User: I want to learn what makes a small binder better against Immunity protein 49 from Amycolatopsis sp. YIM 10. Here are the sequences we begin with.
Target: MSGTDPEQMERFEAAPVLQLYYPPMELFYLLTQREDVKFNDSLANALELHKRYWTAEDERLRDPEGFVALGPLAIACLARDAGMIIEVESDYLPIHLLDGARVGEMST
Starting binder: NFFKDFFKFFLIIIYYLFFKVLKRFKKLLKKKSYKKIAKKGNSSLLLFFIRVIEEDDDDDDDDDEKLAKYVKKLFFRQFSSFVKVFFFFFKKN

Structure prediction before any mutation:
């Protein structure tokens, strides 16, 4: 019990909210406002925060939950269905889940 | 409260979108060529498939069923986390 620093507990509890759960909410908000440039900037940032969280410790490196950014992917799928051009490329955002069928047949 | 209502709307939408993404995963698994697709440039997706299949200690021989179960489990964990964040922010009041 005495080994728990309140400042450390507050930061530990805040990290997944700031890195994993808030960014998809921001993406969804920017989509509803039709802010395409800001959406793509926020998406790039969301994927960087996802990487930071899932690579911060050895245990997380091996966890398959971190291999695909499900929250940002889900919102990016919605944005693309609504006609937005997604300019971000990332291993955490697999093209075959986003919309790979049409592109993969025509080129390399 | 606008933020609370927006968050509730977000939870409904993200829940629906997770089922859409799950459907895409299932389609990809049915192609039986997902290893070839992953090899071509989706290394993170390939590692995901390999890790999930090799981590399952069950002796069943249906890799597609293993992957579908795991993806469904991840979707529930992610959605539960969003719900927990919602109650954390709105129960402090």
């Amino acid at each position: 019990m005495s080994g728990t620093d309140p400042e450390q507990m507050e930061r530990f509890e805040a990290a997944p909210v700031l890195q994993l759960y808030y960014p998809p909410m921001e993406l969804f908000y920017l989509l509803t406002q039709r802010e395409d440039v800001k959406f793509n900037d926020s998406l790039a940032n969301a994927l960087e925060l996802h990487k930071r969280y899932w690579t911060a410790e050895d245990e997380r490196l091996r966890d398959p939950e971190g291999f695909v950014a499900l929250g940002p992917l889900a919102i990016a799928c919605l944005a693309r269905d609504a006609g937005m051009i997604i300019e971000v490329e990332s291993d955490y955002l697999p093209i075959h889940l986003l919309d790979g069928a049409r592109v993969g047949e025509m080129s390399t | 409260n606008f933020f609370k209502d927006f968050f509730k709307f977000f939870l409904i939408i993200i829940y629906y979108l997770f089922f859409k993404v799950l459907k895409r995963f299932k389609k990809l698994l049915k192609k039986k060529s997902y290893k070839k697709i992953a090899k071509k440039g989706n290394s993170s997706l390939l590692l995901f498939f390999i890790r999930v299949i090799e981590e399952d200690d069950d002796d069943d021989d249906d890799d597609d069923e293993k992957l579908a179960k795991y993806v469904k489990k991840l979707f529930f964990r992610q959605f539960s986390s969003f719900v927990k964040v919602f109650f954390f922010f709105f129960k402090k009041n």
How does the starting design sit on the target?

Reply: It is a helical minibinder, and all four helices touch the target. Everything said here about structure or binding comes from computation; none of it has been measured.

Helix 1 lays a row of Phe side chains, Phe6, Phe7, Phe9 and Phe10, over the target's Pro24, Met25, Phe28 and Tyr29. Further along, Leu17, Phe18 and Val21 rest on the target's Leu70 to Leu78 stretch, and Lys20 forms a salt bridge with the target's Asp81. Helix 2 adds Ile37 against His96. On helix 3, Leu47 and Phe48 cover Phe67, while the side chains of Ser44 and Arg51 hydrogen-bond to the backbone of Phe67 and Arg62. Helix 4 brings Arg77 and Gln78 to Glu65, and Ser81, Phe82 and Val85 to Tyr21. The surface is mostly greasy, with a few charged and polar anchor points.

User: The first step is S33D, in the loop between helices 1 and 2. Does this variant outperform the starting design at binding?

Reply: Yes, it is predicted to outperform it, so Asp33 is carried forward into the baseline. Neither Ser33 nor Asp33 has a steady contact with the target. Elsewhere, Val85 lets go of Tyr21 and Phe89 of Val17, so the contacts don't explain the gain. The replacement does add a negative charge, but how that would help is unclear.

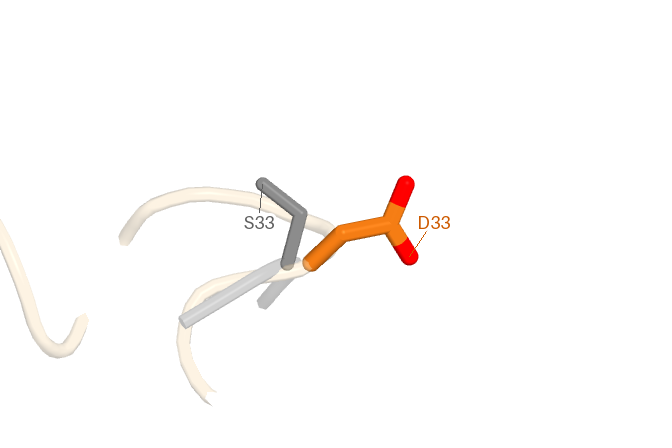
Close-up of S33D, with the old Ser in gray and the new Asp in orange; target residues are blue in these views, but none is close enough to be drawn here. These views use one predicted model apiece and draw its polar contacts as dashes; the description keeps to bonds found in a majority of the models.

User: Next, three replacements together: F6M on helix 1, S44H on helix 3 and S81L on helix 4. If we make them, do we lose affinity?

Reply: Yes, predicted affinity falls by a large margin, and the baseline stays put. In the baseline, Phe6 covers the target's Phe28 and Tyr29, Ser44 touches Asp91, and Ser81 touches Tyr21. The variant gives no binding pose reliable enough to read, so its new contacts are unknown. One plausible factor is that Met6 lacks the aromatic ring that Phe6 sets against two aromatic target residues. The three changes came together, though, so none can be singled out.

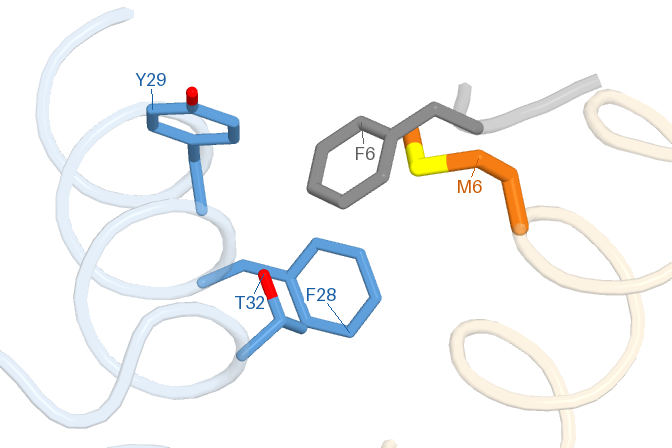
Close-up of F6M, with the target's Phe28, Tyr29 and Thr32.

User: Now K73Y, a single replacement on helix 4. How is the favourability of binding affected?

Reply: It is predicted to go down, so Lys73 stays. Neither Lys73 nor Tyr73 holds a steady contact with the target; the differences are on other helices. Arg51 loses its hydrogen bond to the backbone of Arg62, Leu47 leaves Phe67, and Leu45 trades Pro94 for Phe67. In return, Phe18 gains Gly71 and Ser43 gains Pro94. The losses on helix 3 may contribute, but nothing at position 73 itself shows why they occur.

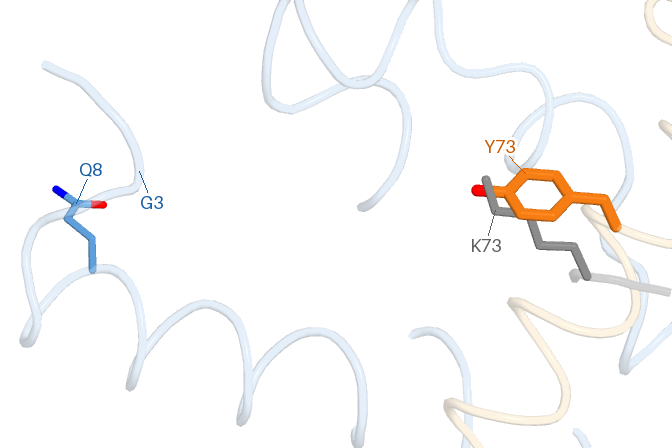
Close-up of K73Y, with the target's Gly3 and Gln8.

User: Good or bad for binding: F9M on helix 1 together with F82L on helix 4?

Reply: Bad, and by a wide margin in the predictions; the baseline is unchanged. Met9 still rests on the target's Phe28, as Phe9 did. At position 82 more is lost: Phe82 spans Tyr21, Pro24 and Met25, whereas Leu82 keeps only Tyr21. Val85 picks up Tyr21, but on helix 3 Leu45 loses Pro94, Leu47 loses Phe67, and Arg51 loses its hydrogen bond to Arg62. The likely inference is that Leu is too small to cover what Phe82 covers, though this pair doesn't separate the two replacements.

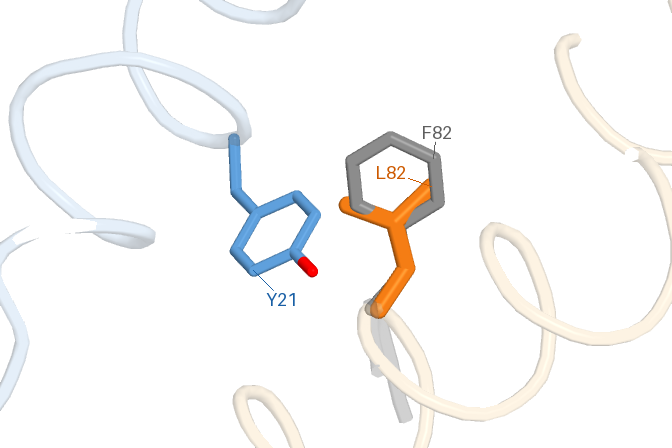
Close-up of F82L, with the old binder laid onto the new pose and the target's Tyr21 shown.

User: Does L45M, on helix 3, make this binder a better binder?

Reply: No, a worse one, according to the predictions, so Leu45 stays. Leu45 sits against the target's Pro94. Met45 turns instead to Phe67, Asp91 and Tyr92, which looks like a gain taken alone. Nearby, however, Leu47 loses Phe67, and Arg51 loses both its packing on Pro64 and its hydrogen bond to the backbone of Arg62. New contacts from Val21 to Leu73, Phe49 to Val68 and Val52 to Pro64 don't appear to make up for that. The longer, more flexible Met may be displacing its neighbours.

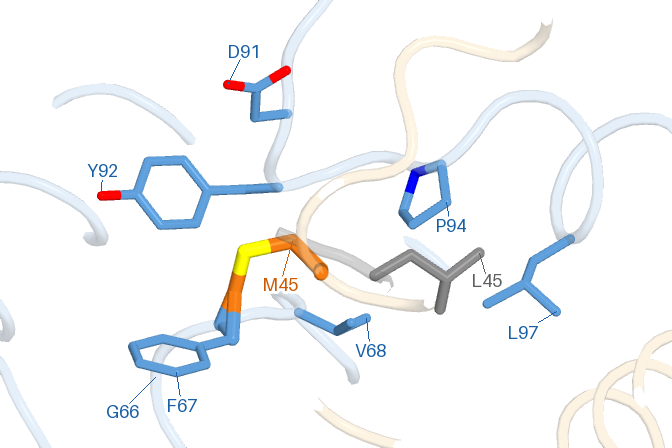
Close-up of L45M, with the target's Gly66, Phe67, Val68, Asp91, Tyr92, Pro94 and Leu97.

User: Take S44N on helix 3 with L74I on helix 4. Does this variant outperform the baseline?

Reply: Yes, it is predicted to outperform it, and both replacements are carried forward. In the baseline, Ser44 only touches the target's Asp91. Asn44 keeps that contact, adds packing on Phe67, and its side chain hydrogen-bonds to Phe67's backbone. Ile74 keeps the same neighbours as Leu74, namely Glu65 and Leu70. Asn is longer than Ser and still polar, which could explain the better grip at 44, but the two changes weren't separated.

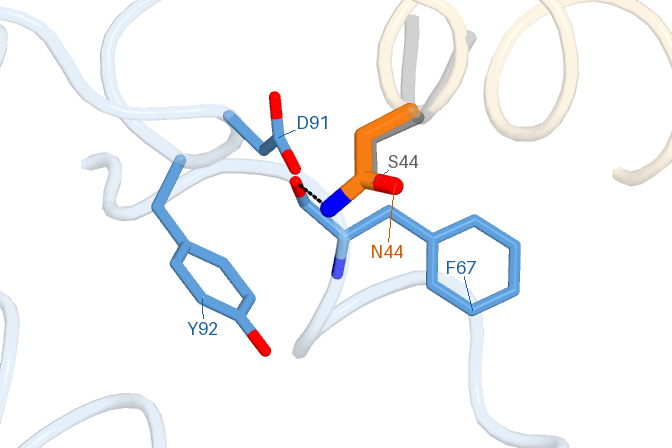
Close-up of S44N, with the target's Phe67, Asp91 and Tyr92.

User: From that new baseline, I37V on helix 2 and R77K on helix 4. Do we lose affinity?

Reply: No, predicted affinity is about the same, and neither replacement is carried forward. Val37 still rests on the target's His96, as Ile37 did, and its backbone now also hydrogen-bonds to that residue. Lys77 keeps the salt bridge that Arg77 makes with Glu65 and packs on it too. Both swaps are conservative: one greasy side chain for another, and one positive charge for another. That probably explains the small effect.

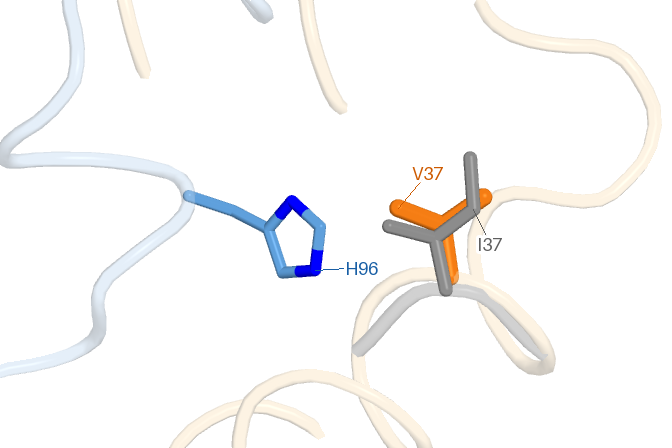
Close-up of I37V, with the target's His96.

User: I37V again, this time with V85I near the end of helix 4. How is the favourability of binding affected?

Reply: It is predicted to be essentially unaffected, so Ile37 and Val85 remain. Val37 again keeps His96. Val85 touches the target's Val17 and Met25; the larger Ile85 holds both and also reaches Phe12 and Tyr21, while its neighbour Lys84 gains Phe12. The extra reach fits Ile's added bulk, yet it brings no predicted gain in this pairing, and the contacts don't show why.

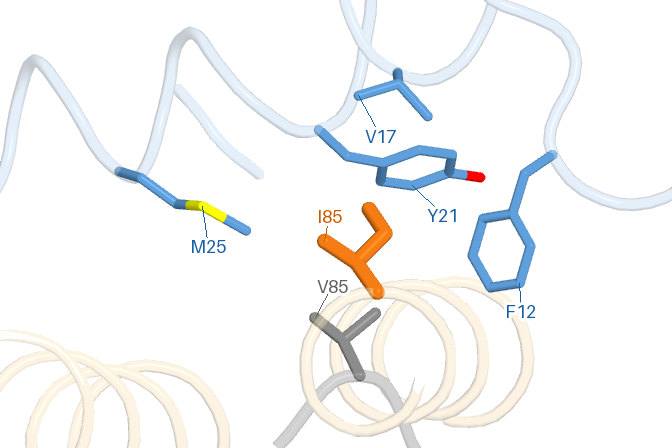
Close-up of V85I, with the target's Phe12, Val17, Tyr21 and Met25.

User: Good or bad for binding: I13V on helix 1 with F48L on helix 3?

Reply: Bad, the predictions say, and the baseline holds. On paper little moves: Val13 still meets the target's Phe28, as Ile13 did, and Leu48 still meets Pro64 and Phe67, as Phe48 did. The visible loss is elsewhere, where Gln78 drops its hydrogen bond to Glu65. Both new side chains are smaller, so they may fill the same places less fully, but the pair leaves open which one matters more.

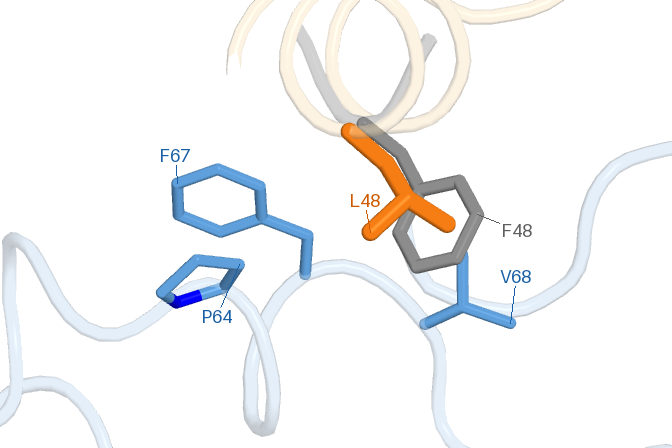
Close-up of F48L, with the target's Pro64, Phe67 and Val68.

User: Three at once: V21W on helix 1, N44I on helix 3 and Q78Y on helix 4. Does this make a better binder?

Reply: No, a far worse one in the predictions, so all three are dropped. In the baseline, Val21 nestles against the target's Ala74, Asn44 hydrogen-bonds to the backbone of Phe67 and packs on Phe67 and Asp91, and Gln78 hydrogen-bonds to Glu65. The variant yields no trustworthy pose, so what replaces these contacts can't be read. Ile44 has no polar side-chain group to take over Asn44's hydrogen bond, which may be part of the problem. The blame can't be divided among the three.

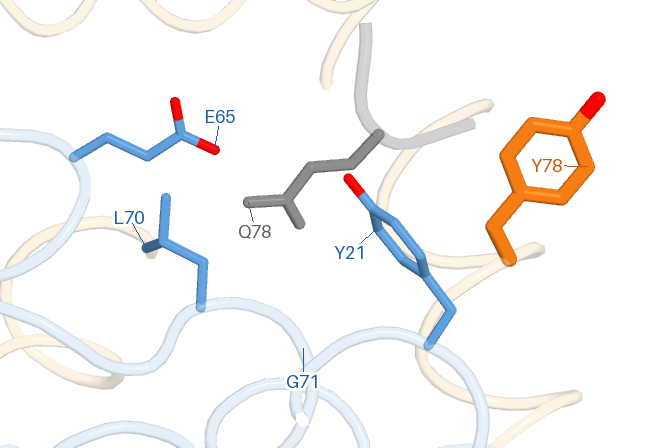
Close-up of Q78Y, with the variant laid onto the earlier design's pose and the target's Tyr21, Glu65, Leu70 and Gly71 shown.

User: Back to position 13 on helix 1, now with I13L alone. Does it outperform the baseline?

Reply: No, it is predicted to underperform, and Ile13 stays. Leu13 keeps the target's Phe28 and even gains Leu78, so the contacts don't explain the drop. Leu and Ile are the same size but branch differently, so shape may matter here as well as bulk.

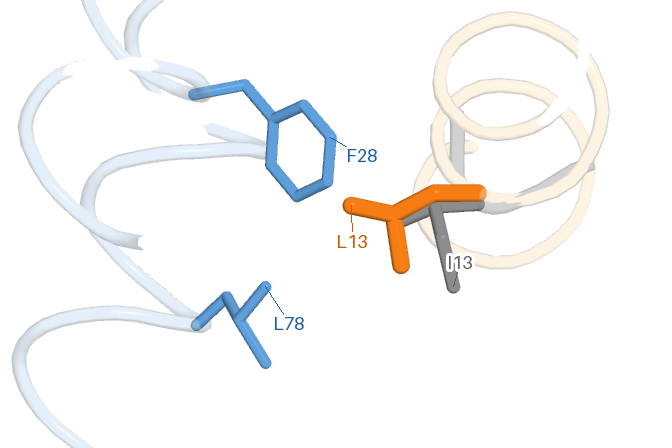
Close-up of I13L, with the target's Phe28 and Leu78.

User: N42S in the loop before helix 3, plus S81M and V85I on helix 4. If we make these, do we lose affinity?

Reply: No, predicted affinity rises, and all three join the baseline. Ser42 keeps its packing on the target's Asp91 and Pro94 and its hydrogen bond to Asp91's backbone, but gives up the one Asn42 made to Ser90's backbone. Met81 still packs on Tyr21, though without Ser81's hydrogen bond to it. Ile85 keeps Val17 and Met25 and adds Tyr21. More greasy surface around Tyr21 could be what helps. V85I brought no gain alongside I37V, however, so the credit remains shared.

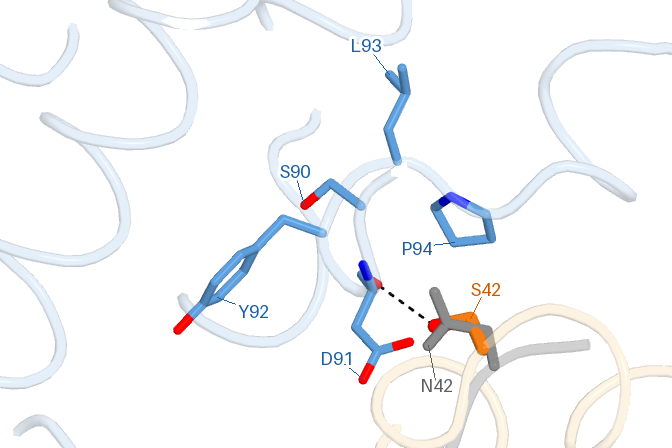
Close-up of N42S, with the target's Ser90, Asp91, Tyr92, Leu93 and Pro94.

User: L17A, midway along helix 1. How does that affect the favourability of binding?

Reply: It is predicted to be about unchanged, so Leu17 is kept. Leu17 covers the target's Ala74, Ile75 and Leu78; the much smaller Ala17 loses Ile75 but holds the other two. Neighbours also close in, with Tyr16 and Lys20 reaching Leu78 and Val21 reaching Leu73. Those new contacts may compensate for the missing bulk.

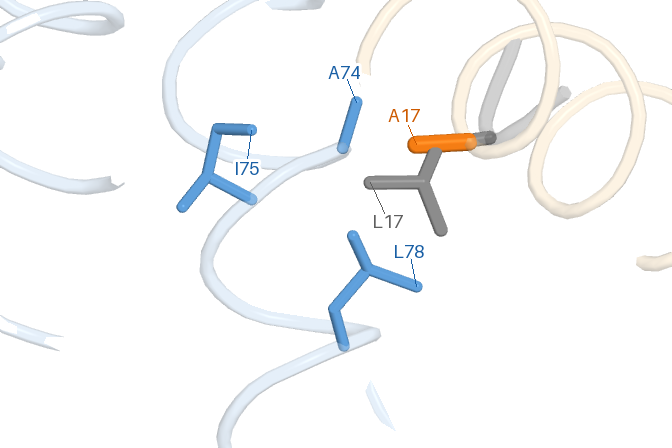
Close-up of L17A, with the target's Ala74, Ile75 and Leu78.

User: Good or bad for binding: F9L on helix 1, by itself?

Reply: Neither good nor bad; the predictions put it level with the baseline, which keeps Phe9. Leu9 still rests on the target's Phe28, just as Phe9 does. A greasy side chain seems to be enough here, with no strict need for an aromatic ring.

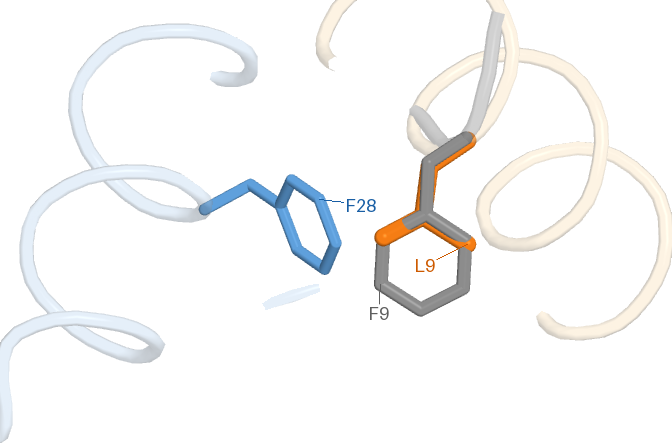
Close-up of F9L, with the target's Phe28.

User: K40D on helix 2, with L47K and R51K on helix 3. Does this make a better binder?

Reply: No, it's predicted to be no different, and the baseline stands. Lys40 has no steady contact, and Asp40 only grazes the target's His96. Lys47 still packs on Phe67, as Leu47 does. Lys51 keeps Pro64 but loses Phe67 and Arg51's hydrogen bond to the backbone of Arg62. Leu28 gains His96 and Val52 gains Pro64, which may offset that. Lys has a long carbon chain, so it can still pack on greasy neighbours.

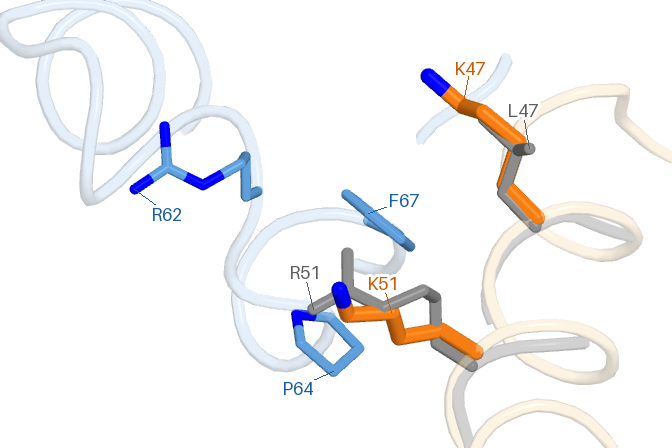
Close-up of L47K and R51K, with the target's Arg62, Pro64 and Phe67.

User: V21G, alone, on helix 1. Does it outperform the baseline?

Reply: No, it is predicted to underperform badly, so Val21 stays. Val21 rests on the target's Ala74; Gly21 has no side chain to do so and makes no steady contact. Leu17 also loses Ile75, and Phe18 loses Ala74. Phe48 gains Val68 and Val52 gains Pro64, but these sit on helix 3. The likeliest reading is that the missing side chain leaves a gap in the middle of helix 1's contact surface.

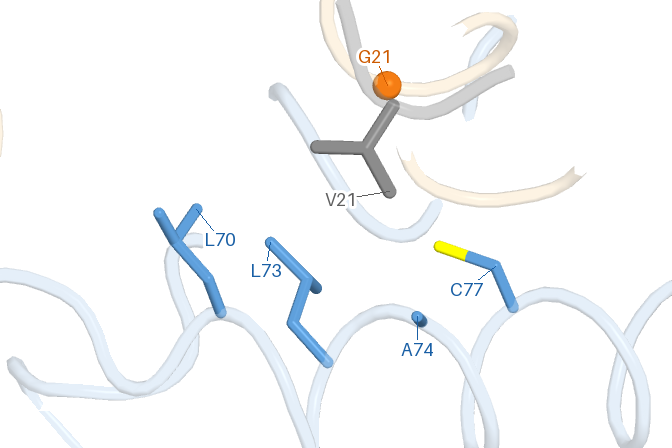
Close-up of V21G, with the target's Leu70, Leu73, Ala74 and Cys77.

User: Which design stands as the overall best?

Reply: The baseline after N42S, S81M and V85I. It carries those three along with S33D, S44N and L74I, and is predicted to bind far better than the starting design.
Final binder: NFFKDFFKFFLIIIYYLFFKVLKRFKKLLKKKDYKKIAKKGSSNLLLFFIRVIEEDDDDDDDDDEKLAKYVKKIFFRQFSMFVKIFFFFFKKN

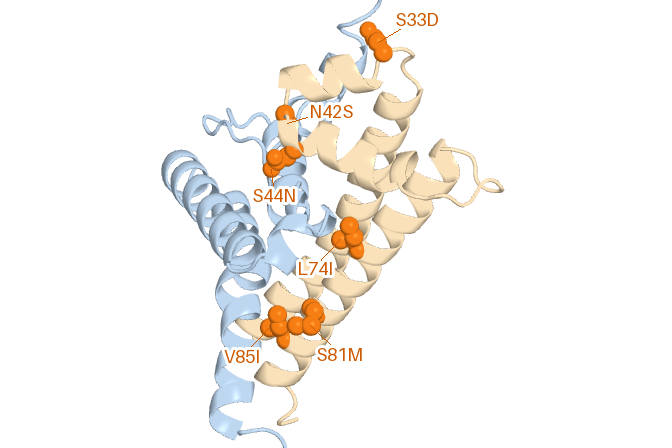
The whole final complex, with the target in pale blue, the binder in pale orange, and the side chains that differ from the start as orange spheres.

User: So what does this target want from a binder?

Reply: The predictions favor a broad greasy face on helix 1. Keep Ile13 against Phe28, since Leu alone is predicted to be worse and Val fared worse alongside F48L. Keep a modest greasy side chain at 21 against Ala74: Gly is strongly disfavored, and Trp failed in a trio. Positions 9 and 17 are more forgiving, as Leu9 and Ala17 each held level. Phe6 is best left alone, though its replacement was only tried in company.

On helix 3, position 44 favors a polar side chain that can reach Phe67's backbone. Asn came with a gain, while His and Ile each appeared in failing trios. Leu45 is preferred to Met. Positions 47 and 51 seem to accept Lys, at least together.

On helix 4, favor greasy bulk around Tyr21: Phe82, with Met81 and Ile85 as reasonable but unisolated choices. Keep a positive charge at 77 to face Glu65; Lys served as well as Arg when paired with I37V. Lys20 and Arg24 in the final model likewise pair with Asp81, though neither was varied.

Avoid emptying the middle of helix 1, trimming the large Phe side chains at 48 and 82, or assuming that a position without contacts is free to change: S33D and K73Y both shifted the prediction without touching the target.